# Fitting an antibody to a ribonuclease P protein

A tyrosine on a helix of the target, a bacterial ribonuclease P protein component, sat at the centre of the binding site, with the starting antibody's light-chain loops gathered around its ring.

Target sequence: MKKQYRVKKSEEIEKIIKEKNYKSNPYLTLYKRNNTETGHFRYAISVGKKIGNAVERNRIKRLITAVIDNLSIDLDSSTDVFIIARVQIKELSYDELKKQLEYLFRKQKLIKGEKNG

Starting antibody Fv: VH: QVQLEQSGAEVKKPGSSVKVSCKASGPTLRNHLVSWVRQAPGQGLEWMGRINPLSGDTNYAQKFQGRVTFTADKSTATSYMELRSLKSEDTAVYYCARPGPGAELFGMDVWGLGTTVTVSS VL: DIVMTQSPLSLPVIPGEPASISCRSSQSPVDPNIESSLDWYLQKPGQSPQLLIYLDFFRASGVPDRFSGSGSGTDFTLTISRVEAEDVGVYYCLQRHGDSPATFGGGTKLEIK

Predicted starting complex, target first:
């Protein structure tokens, strides 16, 4: 069901950006917008030309997708996010990217009740 | 295991310079920044700056800007901190630190044992 | 540069009881949307500092689960759920803010009563 969780239309992505609710570090920028209409978490990914050639951009996009698909934490079902890769993301392994995405999700309060342990 | 070996203690006169070395050994994770931290006697930790040993890019705390230079020699896995125009206030233990397997790229997991620099007339 | 204020400066505790140490940034970031992350370090007497927590929340490898980090914005907390004798030493926070220089807090000395 992860493919259903993508924000695909540019006008929907624009709505997320216009909320101006984001956090940024050298690796990623994460926008969020409340959305109660879908009943589940949705996301979009942008990997710009500054990151590299098409092969590298595709690798980064697949890496981000794999991390989201394998997160062990529950995400808020009433939220759309837009994830923008930044240049230093190329330095990250899968596990490092997973830590960074989890970190930003927590900073943006996207975690449904945190489980200990 | 990654280990950081620092050069030995130094006694310096005011106005001179000191250069401390920090050699990494063991399995080294690539793209790790090396940080320099000092601690004056009875005082807290003070972050001096960091270097990317691959690119040579540096970032210095404002207090040390203009007085400190970090360098790295990739062929020997050694980083250097040079502090110029020494004053008695520069008497401290100087640590190098970097990420290791316990914290990936994000924390200073591996620390040297420190190098004592004493500045006295 | 950002100033980090730790409190308390000295923290006497009874073994088995909880403890909390806080760090606060003295000023808001210029851009509040650039994330600010915190590490926690312990320096035991006569030793180099050791990493406890990084990225606000994550324990370094080998650190017991009685240590936890929390916080956001300008306020951060290290919590020890049950203090043990081996936990004595000076605790330091280190804040990173984007690509800016990092800053240590002034330290908190944890002691056994």
């Amino acid at each position: 069901m992860k493919k259903q969780y993508r924000v695909k239309k540019s006008e929907e992505i624009e709505k997320i950006i216009k909320e101006k609710n984001y956090k940024s570090n050298p690796y990623l920028t994460l926008y969020k917008r409340n959305n109660t209409e879908t009943g589940h978490f949705r996301y979009a990914i942008s990997v710009g030309k500054k990151i590299g050639n098409a092969v590298e951009r595709n690798r980064i996009k697949r890496l981000i997708t794999a991390v989201i698909d394998n997160l062990s934490i529950d995400l808020d079902s009433s939220t759309d996010v837009f994830i923008i890769a930044r240049v230093q993301i190329k330095e990250l392994s899968y596990d490092e990217l997973k830590k960074q995405l989890e970190y930003l999700f927590r900073k943006q309060k996207l975690i449904k009740g945190e489980k200990n342990g | 295991q990654v280990q950081l070996e620092q050069s030995g203690a130094e006694v310096k006169k005011p106005g001179s310079s000191v250069k401390v070395s920090c050699k990494a050994s063991g399995p080294t994770l690539r793209n790790h920044l090396v940080s320099w931290v000092r601690q004056a006697p009875g005082q807290g930790l003070e972050w001096m700056g960091r270097i990317n040993p691959l690119s040579g890019d540096t970032n210095y705390a404002q207090k040390f800007q203009g007085r400190v230079t970090f360098t790295a020699d990739k062929s020997t896995a050694t980083s250097y901190m040079e502090l110029r125009s020494l004053k008695s206030e520069d008497t401290a233990v100087y640590y190098c630190a970097r990420p290791g397997p316990g914290a990936e790229l994000f924390g200073m997991d591996v620390w040297g044992l420190g190098t004592t620099v004493t500045v006295s007339s | 540069d950002i100033v980090m204020t730790q409190s308390p400066l000295s923290l006497p505790v009874i073994p088995g009881e909880p403890a909390s140490i806080s760090c606060r940034s003295s000023q808001s970031p210029v851009d509040p949307n650039i994330e600010s992350s915190l590490d926690w370090y312990l320096q035991k007497p006569g030793q180099s500092p050791q990493l406890l927590i990084y990225l606000d929340f994550f324990r370094a490898s080998g650190v017991p689960d009685r240590f936890s980090g929390s916080g956001s914005g300008t306020d951060f907390t290290l919590t020890i759920s049950r203090v043990e004798a081996e936990d004595v030493g000076v605790y330091y926070c280190l804040q990173r803010h984007g690509d800016s220089p990092a800053t240590f807090g002034g330290g908190t000395k944890l002691e056994i009563k």

Every structure and every change in binding described here was computed, and none was checked by experiment. Antibody residues are marked HC (heavy chain) or LC (light chain), and unmarked residues are the target's. Numbering is sequential along each chain.

The central tyrosine was Tyr103. Around it, the helical surface offered Lys99, Arg106 and Lys107, along with acidic Asp95, Glu96 and Glu102. CDR-L1 also met the strand around Ser24, while CDR-H3 reached the loop residues Tyr27 and Leu92.

## Step 1: HC Phe106→Leu and LC Tyr54→Val

Together, HC Phe106→Leu and LC Tyr54→Val were predicted to underperform the starting design by a wide margin. HC Phe106, in CDR-H3, had rested against Tyr27, Leu92, Glu96 and Gln100, and framework LC Tyr54 against Lys99. The variant could not be placed reliably, so its contacts were unknown. Losing aromatic surface may have hurt, but the mutations' effects could not be separated. Both were dropped.

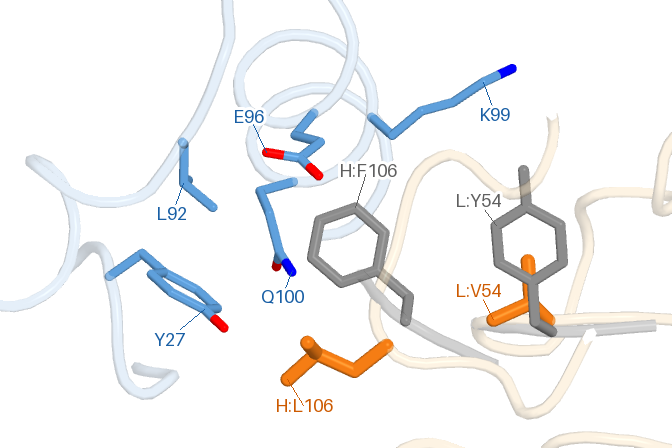
HC Phe106→Leu and LC Tyr54→Val, with old side chains gray, new ones orange, and target Tyr27, Leu92, Glu96, Lys99 and Gln100 blue. The close-ups each come from a single predicted structure, whose polar contacts are dashed; some don't hold up in repeat predictions, and the text doesn't count them.

## Step 2: LC Ser36→Thr and LC Phe58→Tyr

As a variant of the running best, LC Ser36→Thr with LC Phe58→Tyr was modelled as a roughly equal binder. In CDR-L1, the threonine kept a backbone hydrogen bond to Tyr103 but lost that to Lys107. In CDR-L2, the tyrosine stayed against Lys99, trading packing with Glu102 and Tyr103 for a hydrogen bond to Glu102. Gains and losses may have cancelled, and neither mutation was kept.

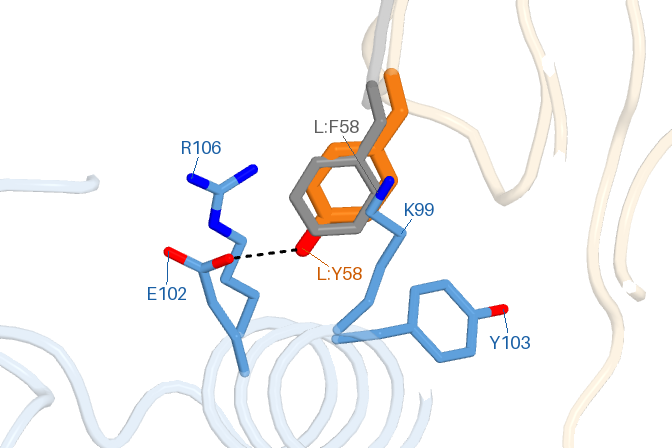
LC Phe58→Tyr beside target Lys99, Glu102, Tyr103 and Arg106.

## Step 3: LC Ser36→Val

With LC Ser36→Val, predicted binding improved. Like threonine, valine kept the backbone hydrogen bond to Tyr103 and gave up that to Lys107. Elsewhere, LC Leu55 gained contact with Gln100, and LC Glu35 lost its hydrogen bond to Tyr103. These contacts did not clearly explain the gain, though a branched, nonpolar side chain may have steadied the loop. This design became the running best.

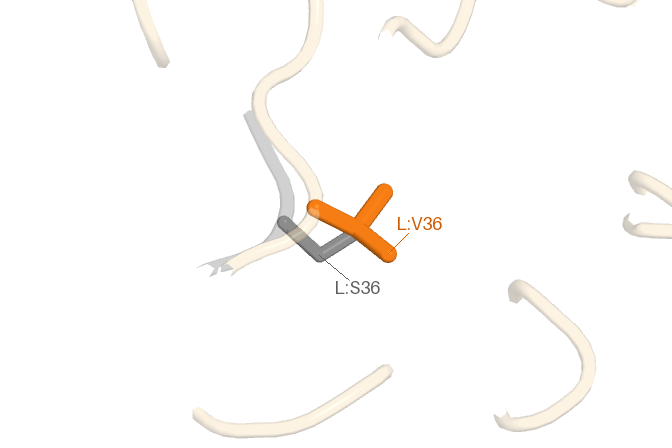
LC Ser36→Val, with no target residue near enough to draw.

## Step 4: LC Leu55→Met

LC Leu55→Met was computed to underperform the running best. The CDR-L2 leucine had lain against Gln100 and Tyr103. Methionine kept those neighbours and reached Lys99, but LC Ser37 lost contact with Tyr103. The longer, more flexible chain perhaps fitted less snugly, and leucine stayed.

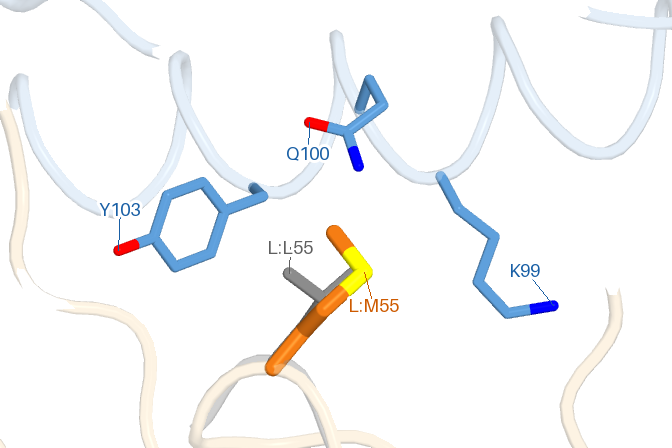
LC Leu55→Met beside target Lys99, Gln100 and Tyr103.

## Step 5: LC Leu55→Phe

The LC Leu55→Phe variant was a weaker predicted binder than the running best. The ring touched Gln100 and Tyr103 just as leucine had, so the contacts offered no explanation. Together with the methionine result, this suggested that leucine's shape mattered beyond its hydrophobicity. The mutation was discarded.

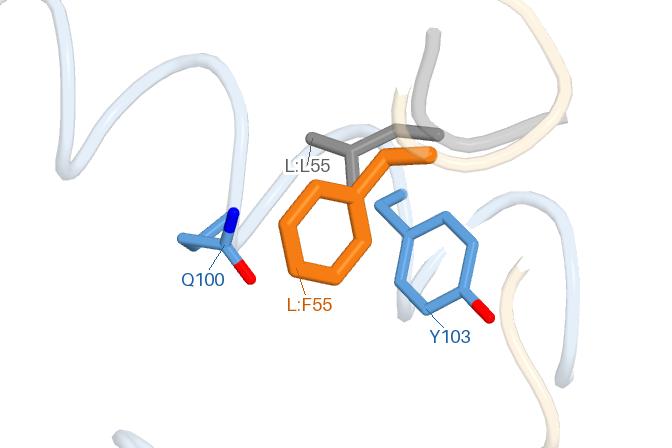
LC Leu55→Phe beside target Gln100 and Tyr103.

## Step 6: LC Asp56→Glu

With LC Asp56→Glu, modelled binding weakened. Either acid formed a salt bridge from CDR-L2 to Lys107, but only aspartate also lay against Tyr103. LC Ser37 lost its Tyr103 contact too, although LC Glu35 regained its hydrogen bond there. The extra methylene probably disturbed packing around the ring, and aspartate was retained.

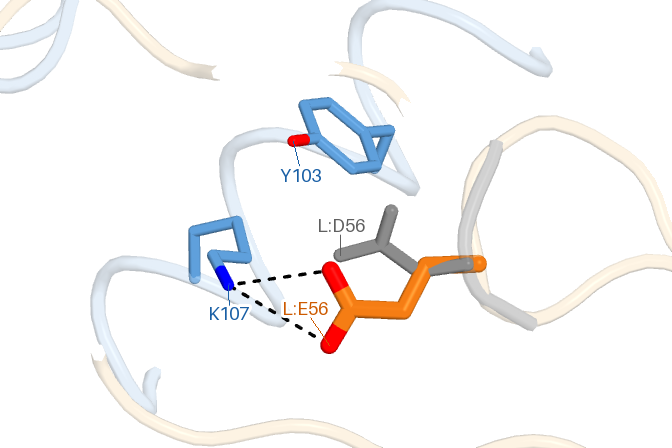
LC Asp56→Glu with target Tyr103 and Lys107.

## Step 7: LC Ile34→His and LC Tyr54→Met

The pair LC Ile34→His and LC Tyr54→Met fell short of the running best in the prediction. In CDR-L1, isoleucine had only grazed Ser24, whereas histidine settled against Ser24 and Asn25. Methionine still touched Lys99 but lacked the hydrogen bond that tyrosine made to it in the running best. HC Leu105 gained a backbone hydrogen bond to Glu96, while LC Glu35 lost a salt bridge to Lys107. The polar losses may have outweighed the gains, and neither mutation was kept.

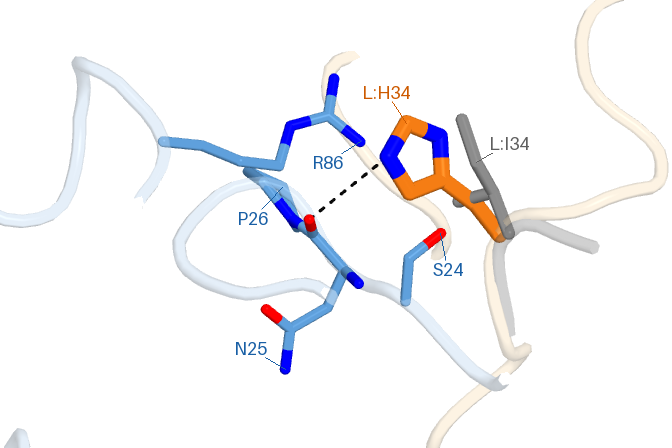
LC Ile34→His near target Ser24, Asn25, Pro26 and Arg86.

## Step 8: HC Phe106→Trp and LC Ile34→Leu

The variant carrying HC Phe106→Trp and LC Ile34→Leu was a stronger predicted binder than the running best. Tryptophan kept phenylalanine's contacts with Tyr27, Glu96 and Gln100, exchanged Leu92 for Lys99, and hydrogen-bonded to Tyr27, something a phenyl ring cannot do in the usual way. Leucine lay against Ser24 and Asn25, where isoleucine had hardly reached. HC Glu104 gained packing with Lys99, and LC Leu55 lost Gln100. Either mutation could have supplied the benefit, and both were carried forward.

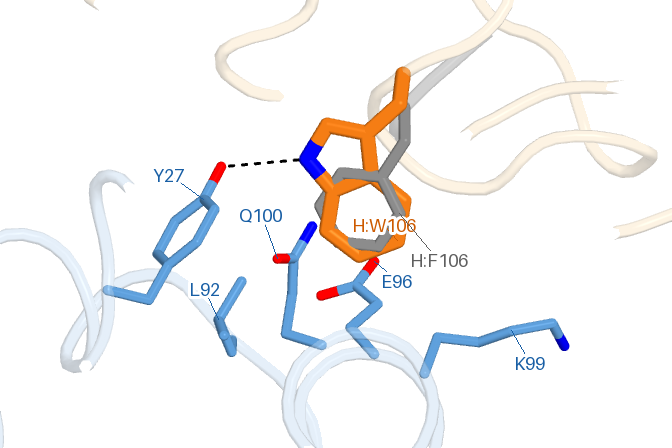
HC Phe106→Trp among target Tyr27, Leu92, Glu96, Lys99 and Gln100.

## Step 9: LC Asn33→Thr

With LC Asn33→Thr, computed binding held about steady. The CDR-L1 asparagine had packed against Tyr22, hydrogen-bonded to it, and paired backbone to backbone with Ser24. Threonine merely brushed both, and LC Glu35 lost a salt bridge to Lys23. These interactions apparently added little, perhaps because water could replace them. The running best was unchanged.

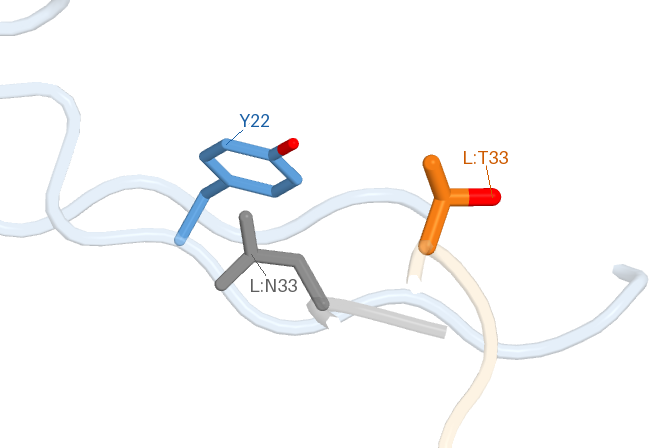
LC Asn33→Thr beside target Tyr22.

## Step 10: LC Ser37→Arg

LC Ser37→Arg was predicted to underperform the running best. Arginine kept the CDR-L1 serine's contact with Tyr103 and added Pro26, while LC Gly71 gained a backbone hydrogen bond to Lys107. However, HC Glu104 lost its packing and salt bridge with Lys99, and HC Trp106 its hydrogen bond to Tyr27. The bulky side chain may have shifted the antibody at CDR-H3's expense. Serine stayed.

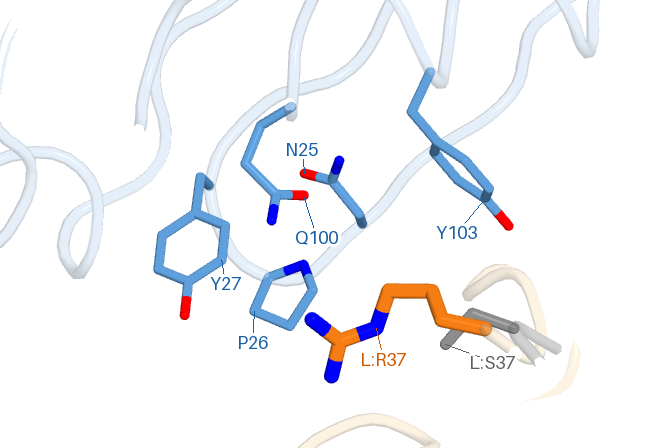
LC Ser37→Arg among target Asn25, Pro26, Tyr27, Gln100 and Tyr103.

## Step 11: LC Val36→Arg and LC Tyr54→Met

As a variant of the running best, LC Val36→Arg with LC Tyr54→Met was modelled as a far weaker binder. Arginine preserved the backbone bond to Tyr103, and methionine the packing with Lys99. Hydrogen bonds appeared from HC His32 to Glu96 and from the LC Gly71 backbone to Lys107, but HC Glu104 lost its packing and salt bridge with Lys99, and HC Trp106 left Glu96. Added positive charge near a basic surface, loss of the ring, or both may have been responsible. Both mutations were dropped.

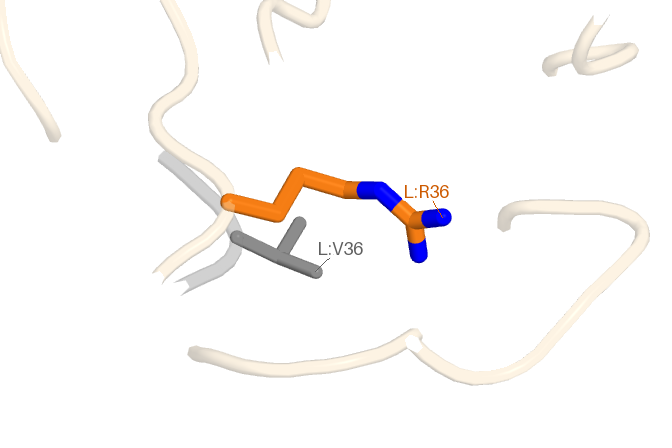
LC Val36→Arg, with no target residue close enough to show.

## Step 12: LC Asn33→Ser

With LC Asn33→Ser, predicted binding stayed about the same. Serine gave up asparagine's hydrogen bonds and only skimmed Tyr22 and Ser24, while LC Glu35 lost a salt bridge to Lys107. As with threonine, the position seemed tolerant of small polar residues. Asparagine remained.

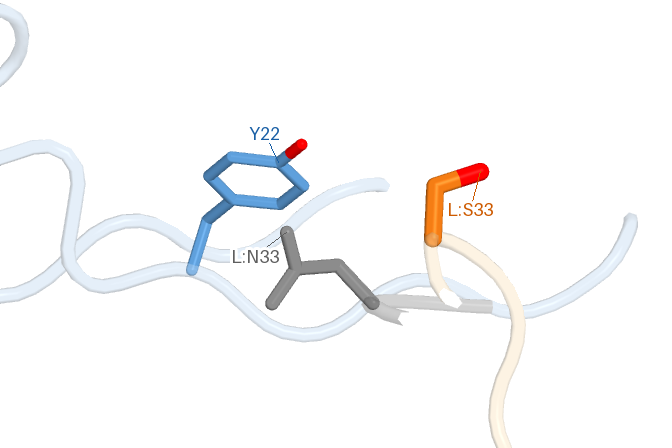
LC Asn33→Ser beside target Tyr22.

## Step 13: LC Phe58→Tyr

On its own, LC Phe58→Tyr was computed to trail the running best. Tyrosine kept phenylalanine's packing with Lys99 and Glu102, adding hydrogen bonds to Glu102 and to the backbone of Lys99 and Tyr103. Stripping water from the hydroxyl may have cost more than those bonds returned. In step 2, the accompanying mutation or different background could have masked that cost. Phenylalanine was retained.

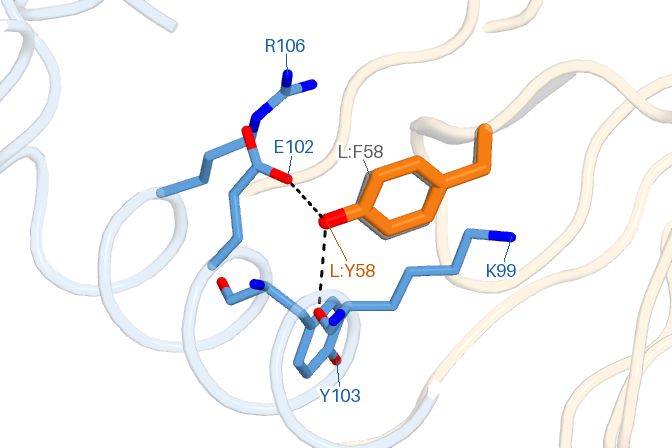
LC Phe58→Tyr with target Lys99, Glu102, Tyr103 and Arg106.

## Step 14: HC Ala103→Pro

The HC Ala103→Pro variant was a stronger predicted binder than the running best. Alanine had made no lasting target contact, whereas proline pressed against Asp95, Glu96 and Lys99. HC Leu105 gained Tyr27 and Leu92, and HC Arg30 gained Ser93. In exchange, HC Glu104 lost its packing and salt bridge with Lys99, and HC Trp106 its packing with Tyr27. Proline's rigid ring may have reseated CDR-H3 against the helix. The mutation was carried forward.

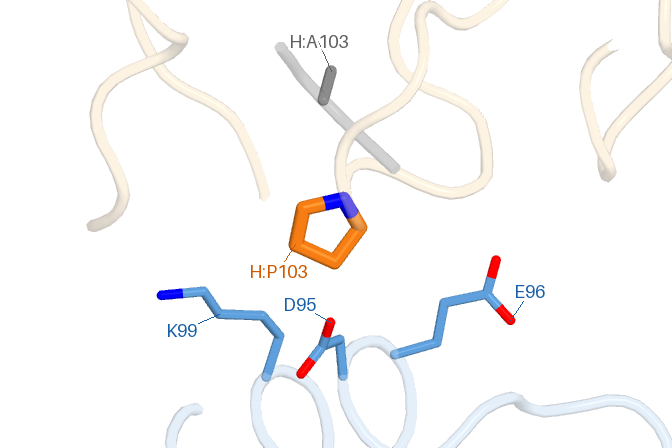
HC Ala103→Pro beside target Asp95, Glu96 and Lys99, with the old binder laid onto the new pose.

## Step 15: HC Arg30→Gly

With HC Arg30→Gly, modelled binding weakened. From CDR-H1, arginine had hydrogen-bonded to the Glu91 backbone, touched Ser93 and formed a salt bridge with Glu96. Glycine made no stable contact, and HC Trp106 lost its hydrogen bond to Tyr27. The long, positive side chain probably anchored this acidic edge of the site, and it stayed.

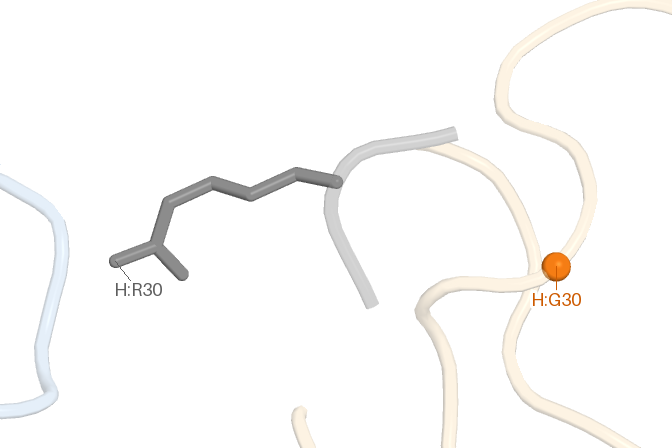
HC Arg30→Gly, with the old binder laid onto the new pose and no target residue near enough to draw.

## The resulting design and its lessons

The overall best came from step 14 and combined HC Ala103→Pro, HC Phe106→Trp, LC Ile34→Leu and LC Ser36→Val. It was predicted to bind far better than the start, with a confidently modelled interface.

Final sequence: VH: QVQLEQSGAEVKKPGSSVKVSCKASGPTLRNHLVSWVRQAPGQGLEWMGRINPLSGDTNYAQKFQGRVTFTADKSTATSYMELRSLKSEDTAVYYCARPGPGPELWGMDVWGLGTTVTVSS VL: DIVMTQSPLSLPVIPGEPASISCRSSQSPVDPNLEVSLDWYLQKPGQSPQLLIYLDFFRASGVPDRFSGSGSGTDFTLTISRVEAEDVGVYYCLQRHGDSPATFGGGTKLEIK

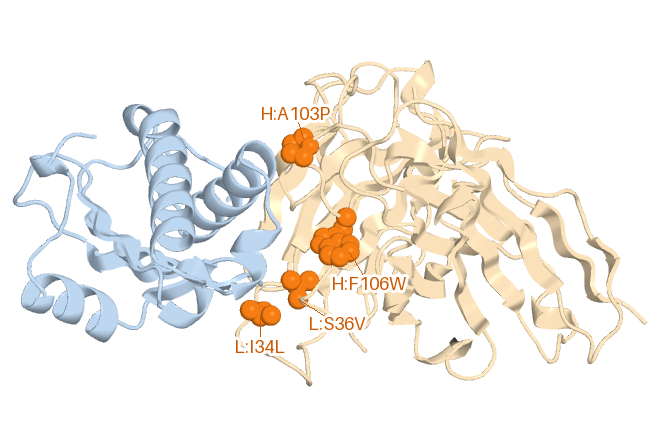
The whole final complex, with the target pale blue, the binder pale orange and side chains that differ from the start as orange spheres.

The predictions favored a close light-chain fit around target Tyr103: small LC Ser37, branched LC Leu55, short, acidic LC Asp56 paired with Lys107, and nonpolar, aromatic LC Phe58. LC Glu35 and LC Phe57 also lined this patch but were never varied. Valine was favored at LC 36, while LC 33 accepted small polar alternatives.

On the heavy chain, they favored proline at HC 103 against the helix and arginine at HC 30 beside Glu96, with HC Leu105 covering Tyr27 and Leu92. HC Trp106 and LC Leu34 were supported only as a pair.

The predictions argued against methionine or phenylalanine at LC 55, a longer acid at LC 56, arginine at LC 37 and an added hydroxyl at LC 58. Replacing LC Tyr54 or placing arginine at LC 36 also looked risky, although neither was tested alone. Throughout, a mutation's extra contacts were worth little unless the surrounding interface could accommodate it.